# Nanobody Variants Against a DUF1284 Domain-Containing Protein

The target is a DUF1284 domain-containing protein from *Methanobrevibacter*, and the sequence shown may be only one domain of it. The binder is a nanobody, a single antibody domain. The structures and binding effects described here are a prediction model's estimates, plausible perhaps, but never tested in the laboratory.

Target sequence: MKIKLRGHHLLCLQGFQGYGYNDSFVKNMTYINNLRKSENTTITITNKADDICRCCPNLKNDLCGNEKQNAEIIKMDNEILSKIDNSKEYDALKLFNETKHIFNSKNSVKDICEDCCWHEKCLFYKNLK

Starting design: QVQLVESGGGLVQAGGSLRLSCTASGRTFSDLNVAWFRQAPGKERDRVSAIPPNGDPTWYHDSVKGRFTISRDNAKNTVYLQMNSLKPEDTAVYYCAASEFQFNFRESFFDYWGQGTQVTVSS

Folding the sequences together gives this model.
């Protein structure tokens, strides 16, 4: 199985426990969260709208929000992706193990997660030191 | 286009309480993510609390968690900030901000802003 994920979704999937924008988003994110835990799943990374964004109410004209908001999200994605080995495709289990190791403290995710509207519901952020 | 008007600010002694209101006009309020920001003299504006269109999850800055409660009444197009156990450090101009974009609480993600209401907490 092959899925496309943008930088900040590599962190957000680790914290997902069924809370999200609406039922359509939650169903899709649940499906992708299950796929990423399979040995047969390959991930292509991006800084653009991905397979989670497809069901997100923030997606408008292939952008996350307006042009200014979308540019900030791309910057956030690029910051995350800059710390990961820049391959075309990744084994999903290996990639998520690597991201968990790299992003392992609240300070290491400060510019990404500190202001997140979901951080009180996020198992990833809540478990970081 | 949305217009936001804050009210309920004032002078209060430390340990006291105030309730701020943010009333919206011009557009469907029930679609808006609403946040409170504050700016103390000589400091950058900072986020305080936020509430999404459906009311959950709410968000609180660590400095106010347990003392402040955000709520909304969509029938009245109003968001409230109940501020209890007030401290001199809470002295600031409080701003209401709103956006249809729900992601994080960076100031730059909010499209609509009120003019602010002063809160002064005396020791």
């Amino acid at each position: 199985m092959k899925i496309k994920l943008r930088g900040h979704h590599l962190l957000c999937l680790q914290g997902f426990q069924g809370y999200g924008y609406n039922d359509s988003f939650v169903k899709n994110m649940t499906y992708i969260n299950n796929l990423r835990k399979s040995e047969n799943t390959t991930i292509t990374i991006t800084n653009k709208a991905d397979d989670i964004c497809r069901c997100c109410p923030n997606l408008k004209n292939d952008l996350c929000g307006n042009e200014k908001q979308n540019a900030e999200i791309i910057k956030m994605d690029n910051e995350i992706l800059s710390k990961i080995d820049n391959s075309k495709e990744y084994d999903a289990l290996k990639l998520f193990n690597e991201t968990k190791h790299i992003f392992n403290s609240k300070n290491s995710v400060k510019d990404i997660c500190e202001d997140c509207c979901w951080h009180e519901k996020c198992l990833f952020y809540k478990n970081l030191k | 286009q949305v217009q936001l008007v804050e009210s309920g600010g004032g002078l209060v002694q430390a340990g006291g309480s105030l309730r701020l209101s943010c009333t919206a006009s011009g557009r469907t309020f029930s679609d808006l993510n609403v946040a409170w920001f504050r700016q103390a003299p000589g400091k950058e504006r900072d986020r305080v609390s936020a509430i999404p269109p459906n009311g959950d999850p709410t968000w609180y800055h660590d400095s106010v968690k347990g003392r402040f409660t955000i709520s909304r009444d969509n029938a009245k197009n109003t968001v409230y900030l109940q501020m209890n156990s007030l401290k001199p450090e809470d002295t600031a101009v409080y701003y209401c901000a709103a956006s249809e974009f729900q992601f994080n609480f960076r100031e730059s993600f909010f499209d609509y802003w009120g003019q602010g209401t002063q809160v002064t907490v005396s020791s």

Residues are numbered sequentially along each chain, not by an antibody scheme. The binder leans mainly on its long CDR3 loop. There, Phe101 packs against the target's Asn58, Cys64, Gly65, Gln69 and Ile73, while Phe103 reaches the target's His8, Ile73 and Met76. Phe109 lies along the target helix that holds Gln69, Glu72 and Ile73. Binder Arg106 forms a salt bridge with target Glu72, and framework Arg47 forms one with target Asp115. In CDR2, Pro57 rests on the target's Trp118 and Lys121.

Each variant below is compared with the working design, meaning the best design so far. At first, that is the starting design.

1. The first swap is Q102N, in CDR3. It ranks about level with the working design, which stays as it is. Gln102 packs on the target's Tyr21 and Cys117, and its backbone hydrogen-bonds to target Tyr21 and Asn58. Asn102 keeps the backbone bonds and the Tyr21 contact but loses Cys117, probably because its side chain is shorter. The prediction treats that loss as minor.

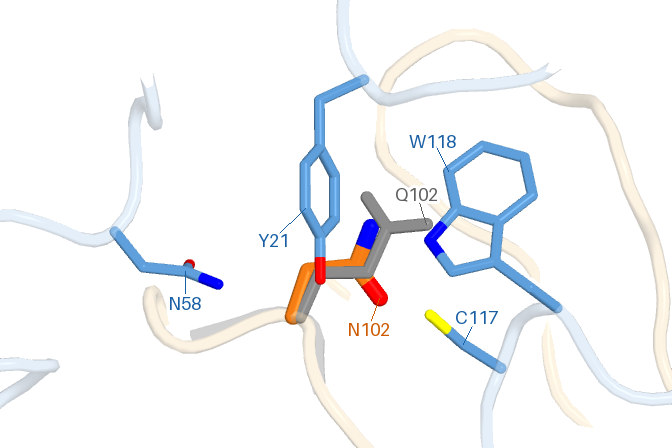
Close-up of Q102N, with the old side chain in gray, the new one in orange, and the target's Tyr21, Asn58, Cys117 and Trp118 in blue. The close-ups each come from a single predicted structure, whose polar contacts are dashed; some don't hold up in repeat predictions, and the text doesn't count them.

2. Next comes F101I/F103I/F109Y, three CDR3 swaps together. Predicted binding is far weaker, so the starting design remains the working design. Ile101 loses the Phe's contacts with target Cys64 and Ile73, and Ile103 no longer reaches target His8 or Met76. Tyr109 keeps its contacts, but the salt bridge from binder Arg106 to target Glu72 disappears. Replacing broad aromatic rings with smaller side chains may leave the surface less well covered, though the trio cannot show which swap matters most.

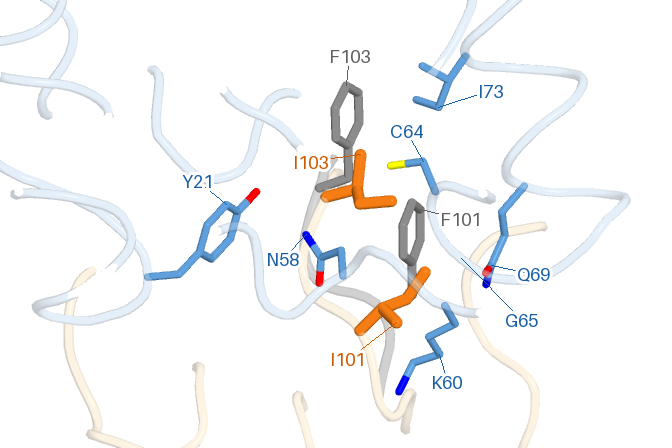
Close-up of F101I and F103I near the target's Tyr21, Asn58, Lys60, Cys64, Gly65, Gln69 and Ile73.

3. P57G changes CDR2 alone. The variant comes out level in the prediction, and the working design is unchanged. Pro57 packs on target Trp118 and Lys121; Gly57, with no side chain, has only a faint contact with target Cys117. Elsewhere, binder Phe105 gains packing on target Asp115, which might offset some of the loss.

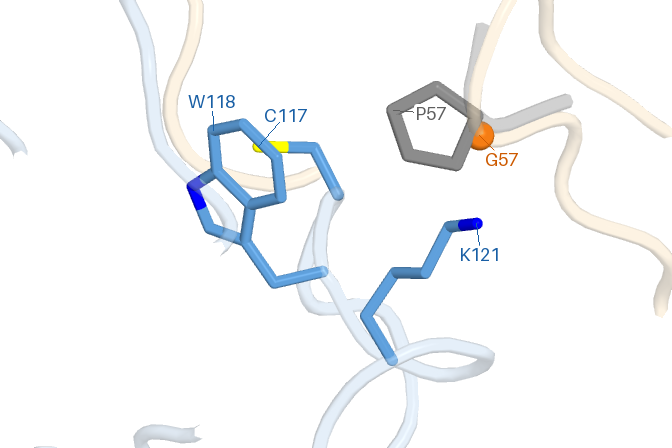
Close-up of P57G near the target's Cys117, Trp118 and Lys121.

4. P57V tries a branched, greasy side chain at the same place. Predicted affinity hardly moves, and the starting design is still the one to beat. Val57 packs on the same target residues as Pro57, Trp118 and Lys121. With the contacts preserved, an even result is unsurprising.

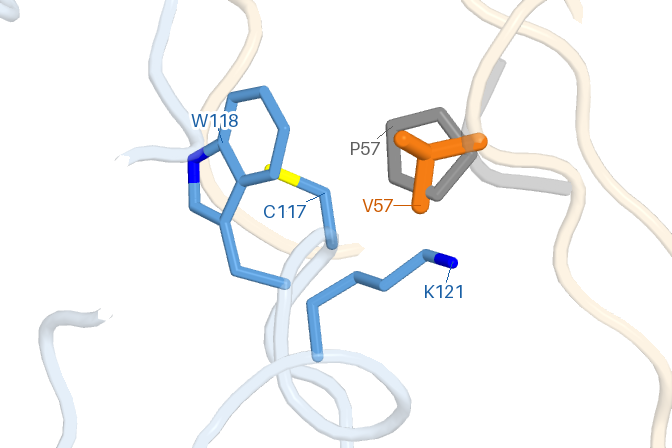
Close-up of P57V near the target's Cys117, Trp118 and Lys121.

5. F101N/F103V/S108D returns to CDR3 with three swaps. The variant ranks far worse and is not carried forward. The model no longer places these residues reliably against the target, so there are no new contacts to interpret. What goes is the packing of two phenylalanines and the light touch of Ser108 on target Lys68 and Glu72. Which swap does the damage remains open.

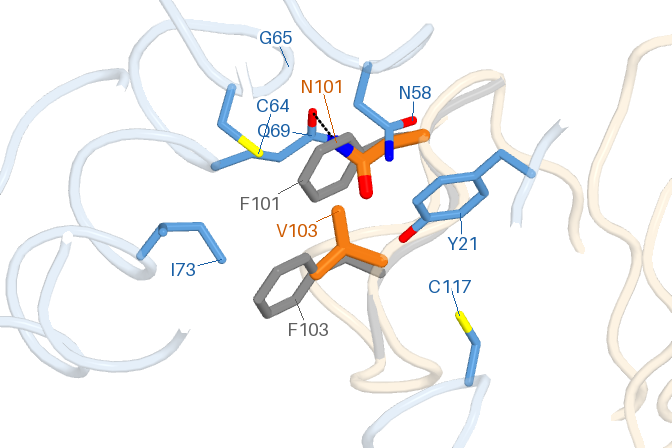
Close-up of F101N and F103V near the target's Tyr21, Asn58, Cys64, Gly65, Gln69, Ile73 and Cys117.

6. D56S/Q102R/F103L combines one CDR2 swap with two in CDR3. It is predicted to diminish binding, so the working design stands. Residue 56 has no steady target contact before or after. Arg102 keeps its backbone bonds and its packing on target Tyr21 but loses Cys117. Leu103 still packs on target Ile73 but gives up His8 and Met76. Leucine's smaller, non-aromatic side chain may cover less of this patch, but the three effects cannot be separated.

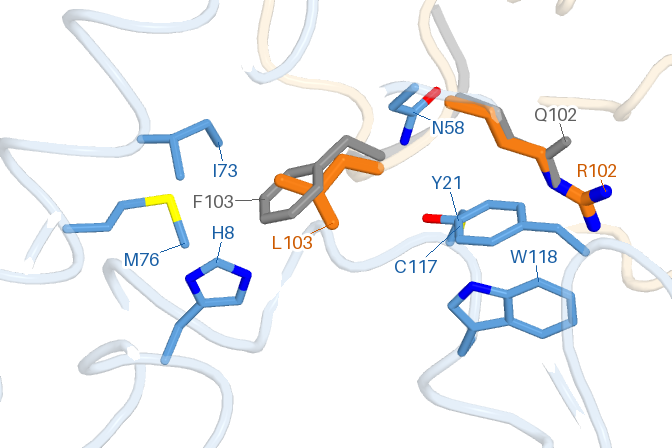
Close-up of Q102R and F103L near the target's His8, Tyr21, Asn58, Ile73, Met76, Cys117 and Trp118.

7. F109Y isolates one swap already seen in variant 2. Alone, it ranks worse, and the starting design is kept. Tyr109 retains its backbone hydrogen bond to target Gln69 and its packing on Gln69 and Glu72, but loses contact with target Ile73. The added polar hydroxyl may suit this partly greasy spot less well than plain phenylalanine.

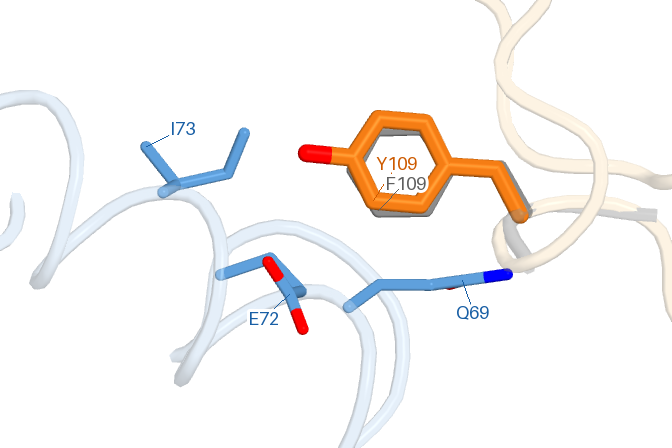
Close-up of F109Y near the target's Gln69, Glu72 and Ile73.

8. F105I replaces another CDR3 aromatic. This one ranks better and becomes the new working design. Ile105 keeps the backbone-to-backbone hydrogen bond with target Asp115 but loses the Phe's packing on Cys117. Elsewhere, binder Asp56 gains a salt bridge with target Lys121, and binder Arg106 packs on target Met76. The new pairing of opposite charges may help, though the contacts do not settle the matter.

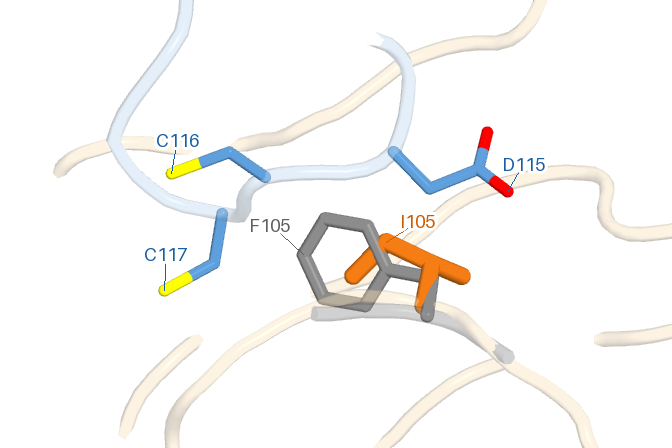
Close-up of F105I near the target's Asp115, Cys116 and Cys117.

9. S108A, made on the Ile105 design, removes a hydroxyl from CDR3. The prediction shows no real change, so the working design stays put. Both Ser108 and Ala108 make only slight contact with target Lys68 and Glu72. Around them, binder Ser99 gains a hydrogen bond to target Gln69, while the Arg106 side chain loses its bond to the target's backbone at Asp111. These shifts may roughly cancel.

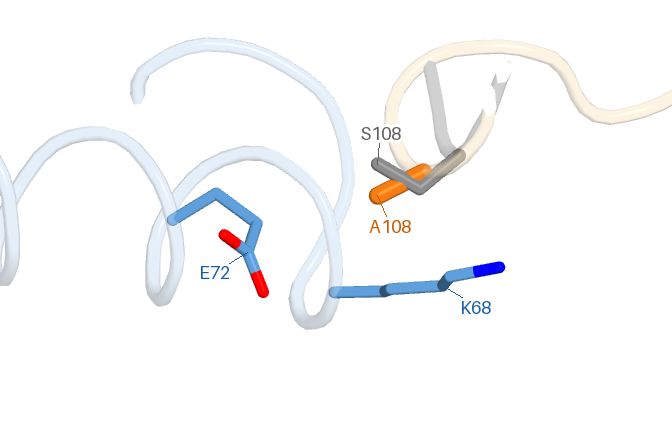
Close-up of S108A near the target's Lys68 and Glu72.

10. P52I/P57I/I105F puts two isoleucines into CDR2 and restores phenylalanine at 105. Predicted affinity rises, and this variant becomes the working design. Ile52 now packs on target Cys117, where Pro52 had no steady contact, and Ile57 adds Cys117 to its packing on Trp118 and Lys121. Phe105 regains Cys117. Binder Arg106 also forms a salt bridge with target Asp115, although the one between binder Asp56 and target Lys121 is lost. Added greasy packing may explain the gain, but no single swap can claim it.

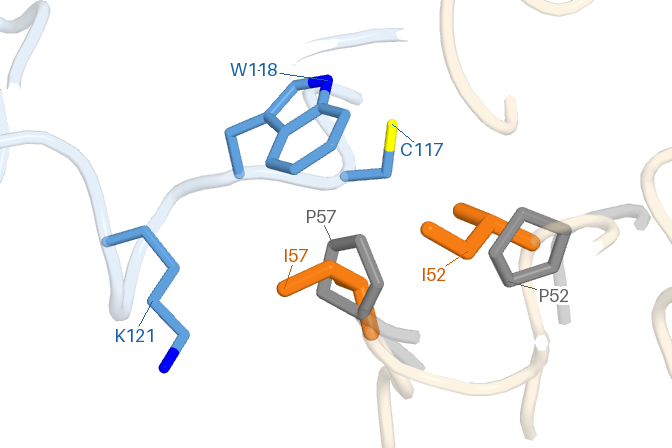
Close-up of P52I and P57I near the target's Cys117, Trp118 and Lys121.

11. F101Y/F105Y/F109I alters three CDR3 aromatics at once. It falls far behind in the prediction, leaving the working design in place. The model gives no dependable placement for any of the three new residues, so the phenylalanines' packing on the target cannot be counted on. The contacts do not reveal which swap is responsible.

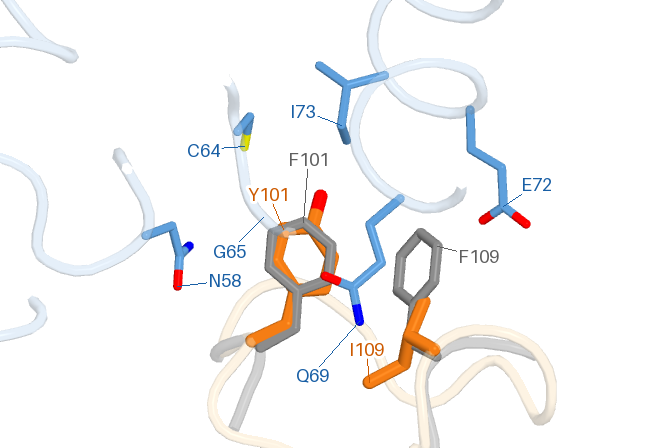
Close-up of F101Y and F109I near the target's Asn58, Cys64, Gly65, Gln69, Glu72 and Ile73.

12. D31T moves to CDR1. It ranks about the same, and the working design carries on unchanged. Neither Asp31 nor Thr31 has a steady contact with the target, so removing this charge probably matters little to the interface.

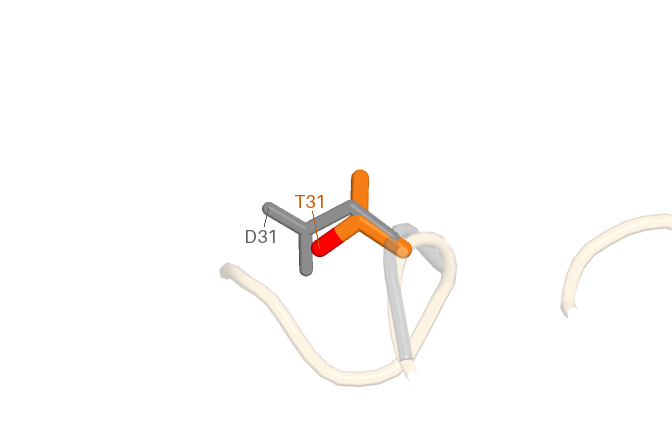
Close-up of D31T, where no target residue is close enough to be drawn.

13. F101E places a negative charge in CDR3. Predicted binding is much weaker, and the swap is dropped. Phe101 packs on target Asn58, Cys64, Gly65, Gln69 and Ile73, whereas Glu101 only grazes part of that group. The salt bridge between binder Arg106 and target Asp115 also goes. A likely reason is that the acid gives up the packing without finding a positively charged partner.

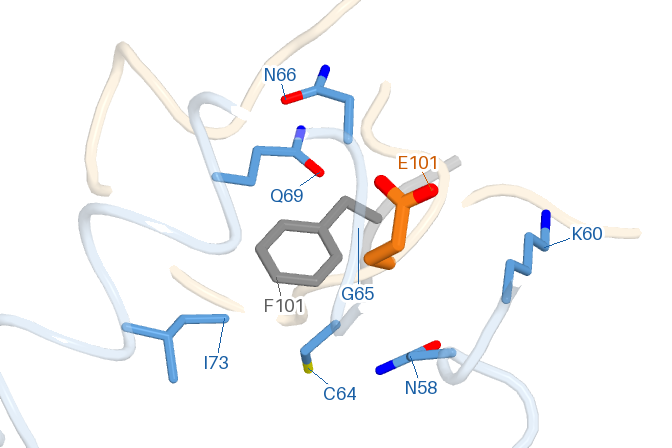
Close-up of F101E near the target's Asn58, Lys60, Cys64, Gly65, Asn66, Gln69 and Ile73.

14. F103S trades a large aromatic for a small polar residue. The variant comes out behind in the prediction, so Phe103 stays. Ser103 hydrogen-bonds to target Tyr21 and packs on it, but abandons His8, Ile73 and Met76. The new polar contact probably does not repay the lost packing.

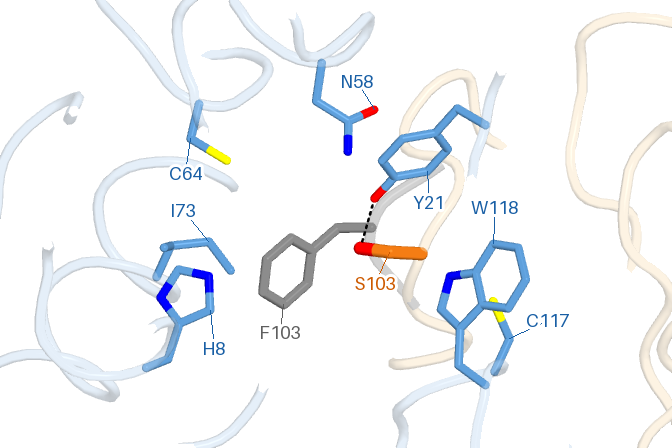
Close-up of F103S near the target's His8, Tyr21, Asn58, Cys64, Ile73, Cys117 and Trp118.

15. F101N tests asparagine at 101 by itself. It is predicted to boost binding and becomes the working design. Asn101 gives up packing on target Cys64 and Ile73, but its side chain hydrogen-bonds to target Asn58 and Gln69 and to the backbone of Cys64. A neutral amide likely suits these polar partners, and here the gain belongs to a single swap.

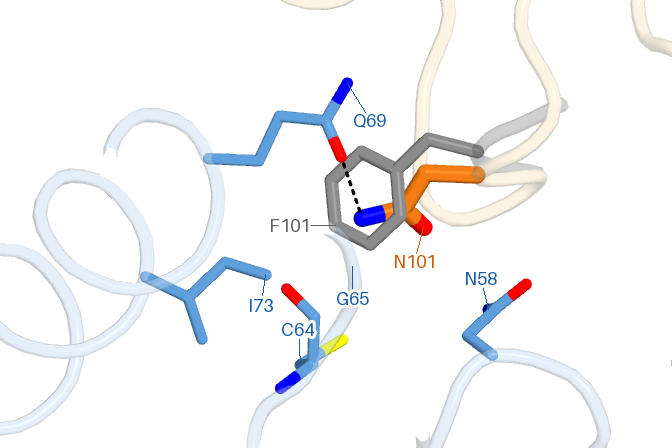
Close-up of F101N near the target's Asn58, Cys64, Gly65, Gln69 and Ile73.

The best design overall is variant 15, which differs from the start by P52I/P57I/F101N and ranks far better than it.

Final design: QVQLVESGGGLVQAGGSLRLSCTASGRTFSDLNVAWFRQAPGKERDRVSAIIPNGDITWYHDSVKGRFTISRDNAKNTVYLQMNSLKPEDTAVYYCAASENQFNFRESFFDYWGQGTQVTVSS

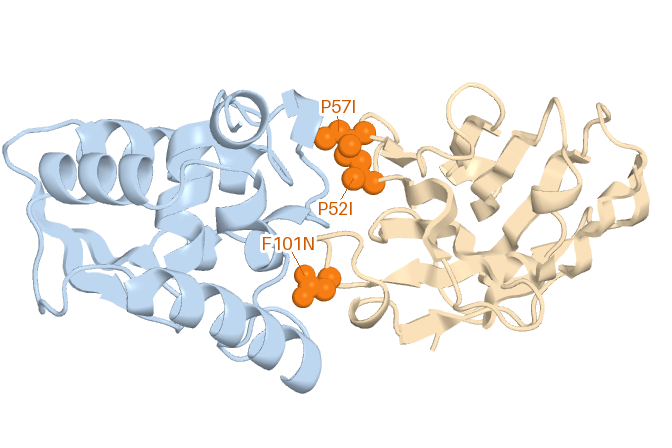
The whole final complex, with the target in pale blue, the binder in pale orange, and the side chains that differ from the start as orange spheres.

What does this target want from a binder? The predictions favor a CDR3 that mixes aromatic packing with well-placed polar groups. At 103, keep phenylalanine against the target's His8, Ile73 and Met76: serine alone ranks worse, and isoleucine, valine and leucine appear only in groups that also lose ground. At 109, phenylalanine is favored over tyrosine; isoleucine was tried only within a failing group.

Position 101 favors a neutral side chain that can hydrogen-bond, with asparagine ahead of phenylalanine and glutamate best avoided. Asparagine also appears in the poorly ranked variant 5, so its benefit may depend on its neighbors. At 105, isoleucine beats phenylalanine in the starting design, yet phenylalanine returns in a better-ranked group, so the preference is unsettled.

In CDR2, isoleucines at 52 and 57 are a promising greasy pair beside target Cys117 and Trp118, though their separate effects are unknown. Glycine or valine at 57 changes little. Arginines at 47 and 106 face the target's acidic Asp115, and Arg106 also meets Glu72; neither was varied, but keeping their positive charge is sensible. Positions 31, 102 and 108 tolerate the single swaps tried, making them less pressing places to look for gains.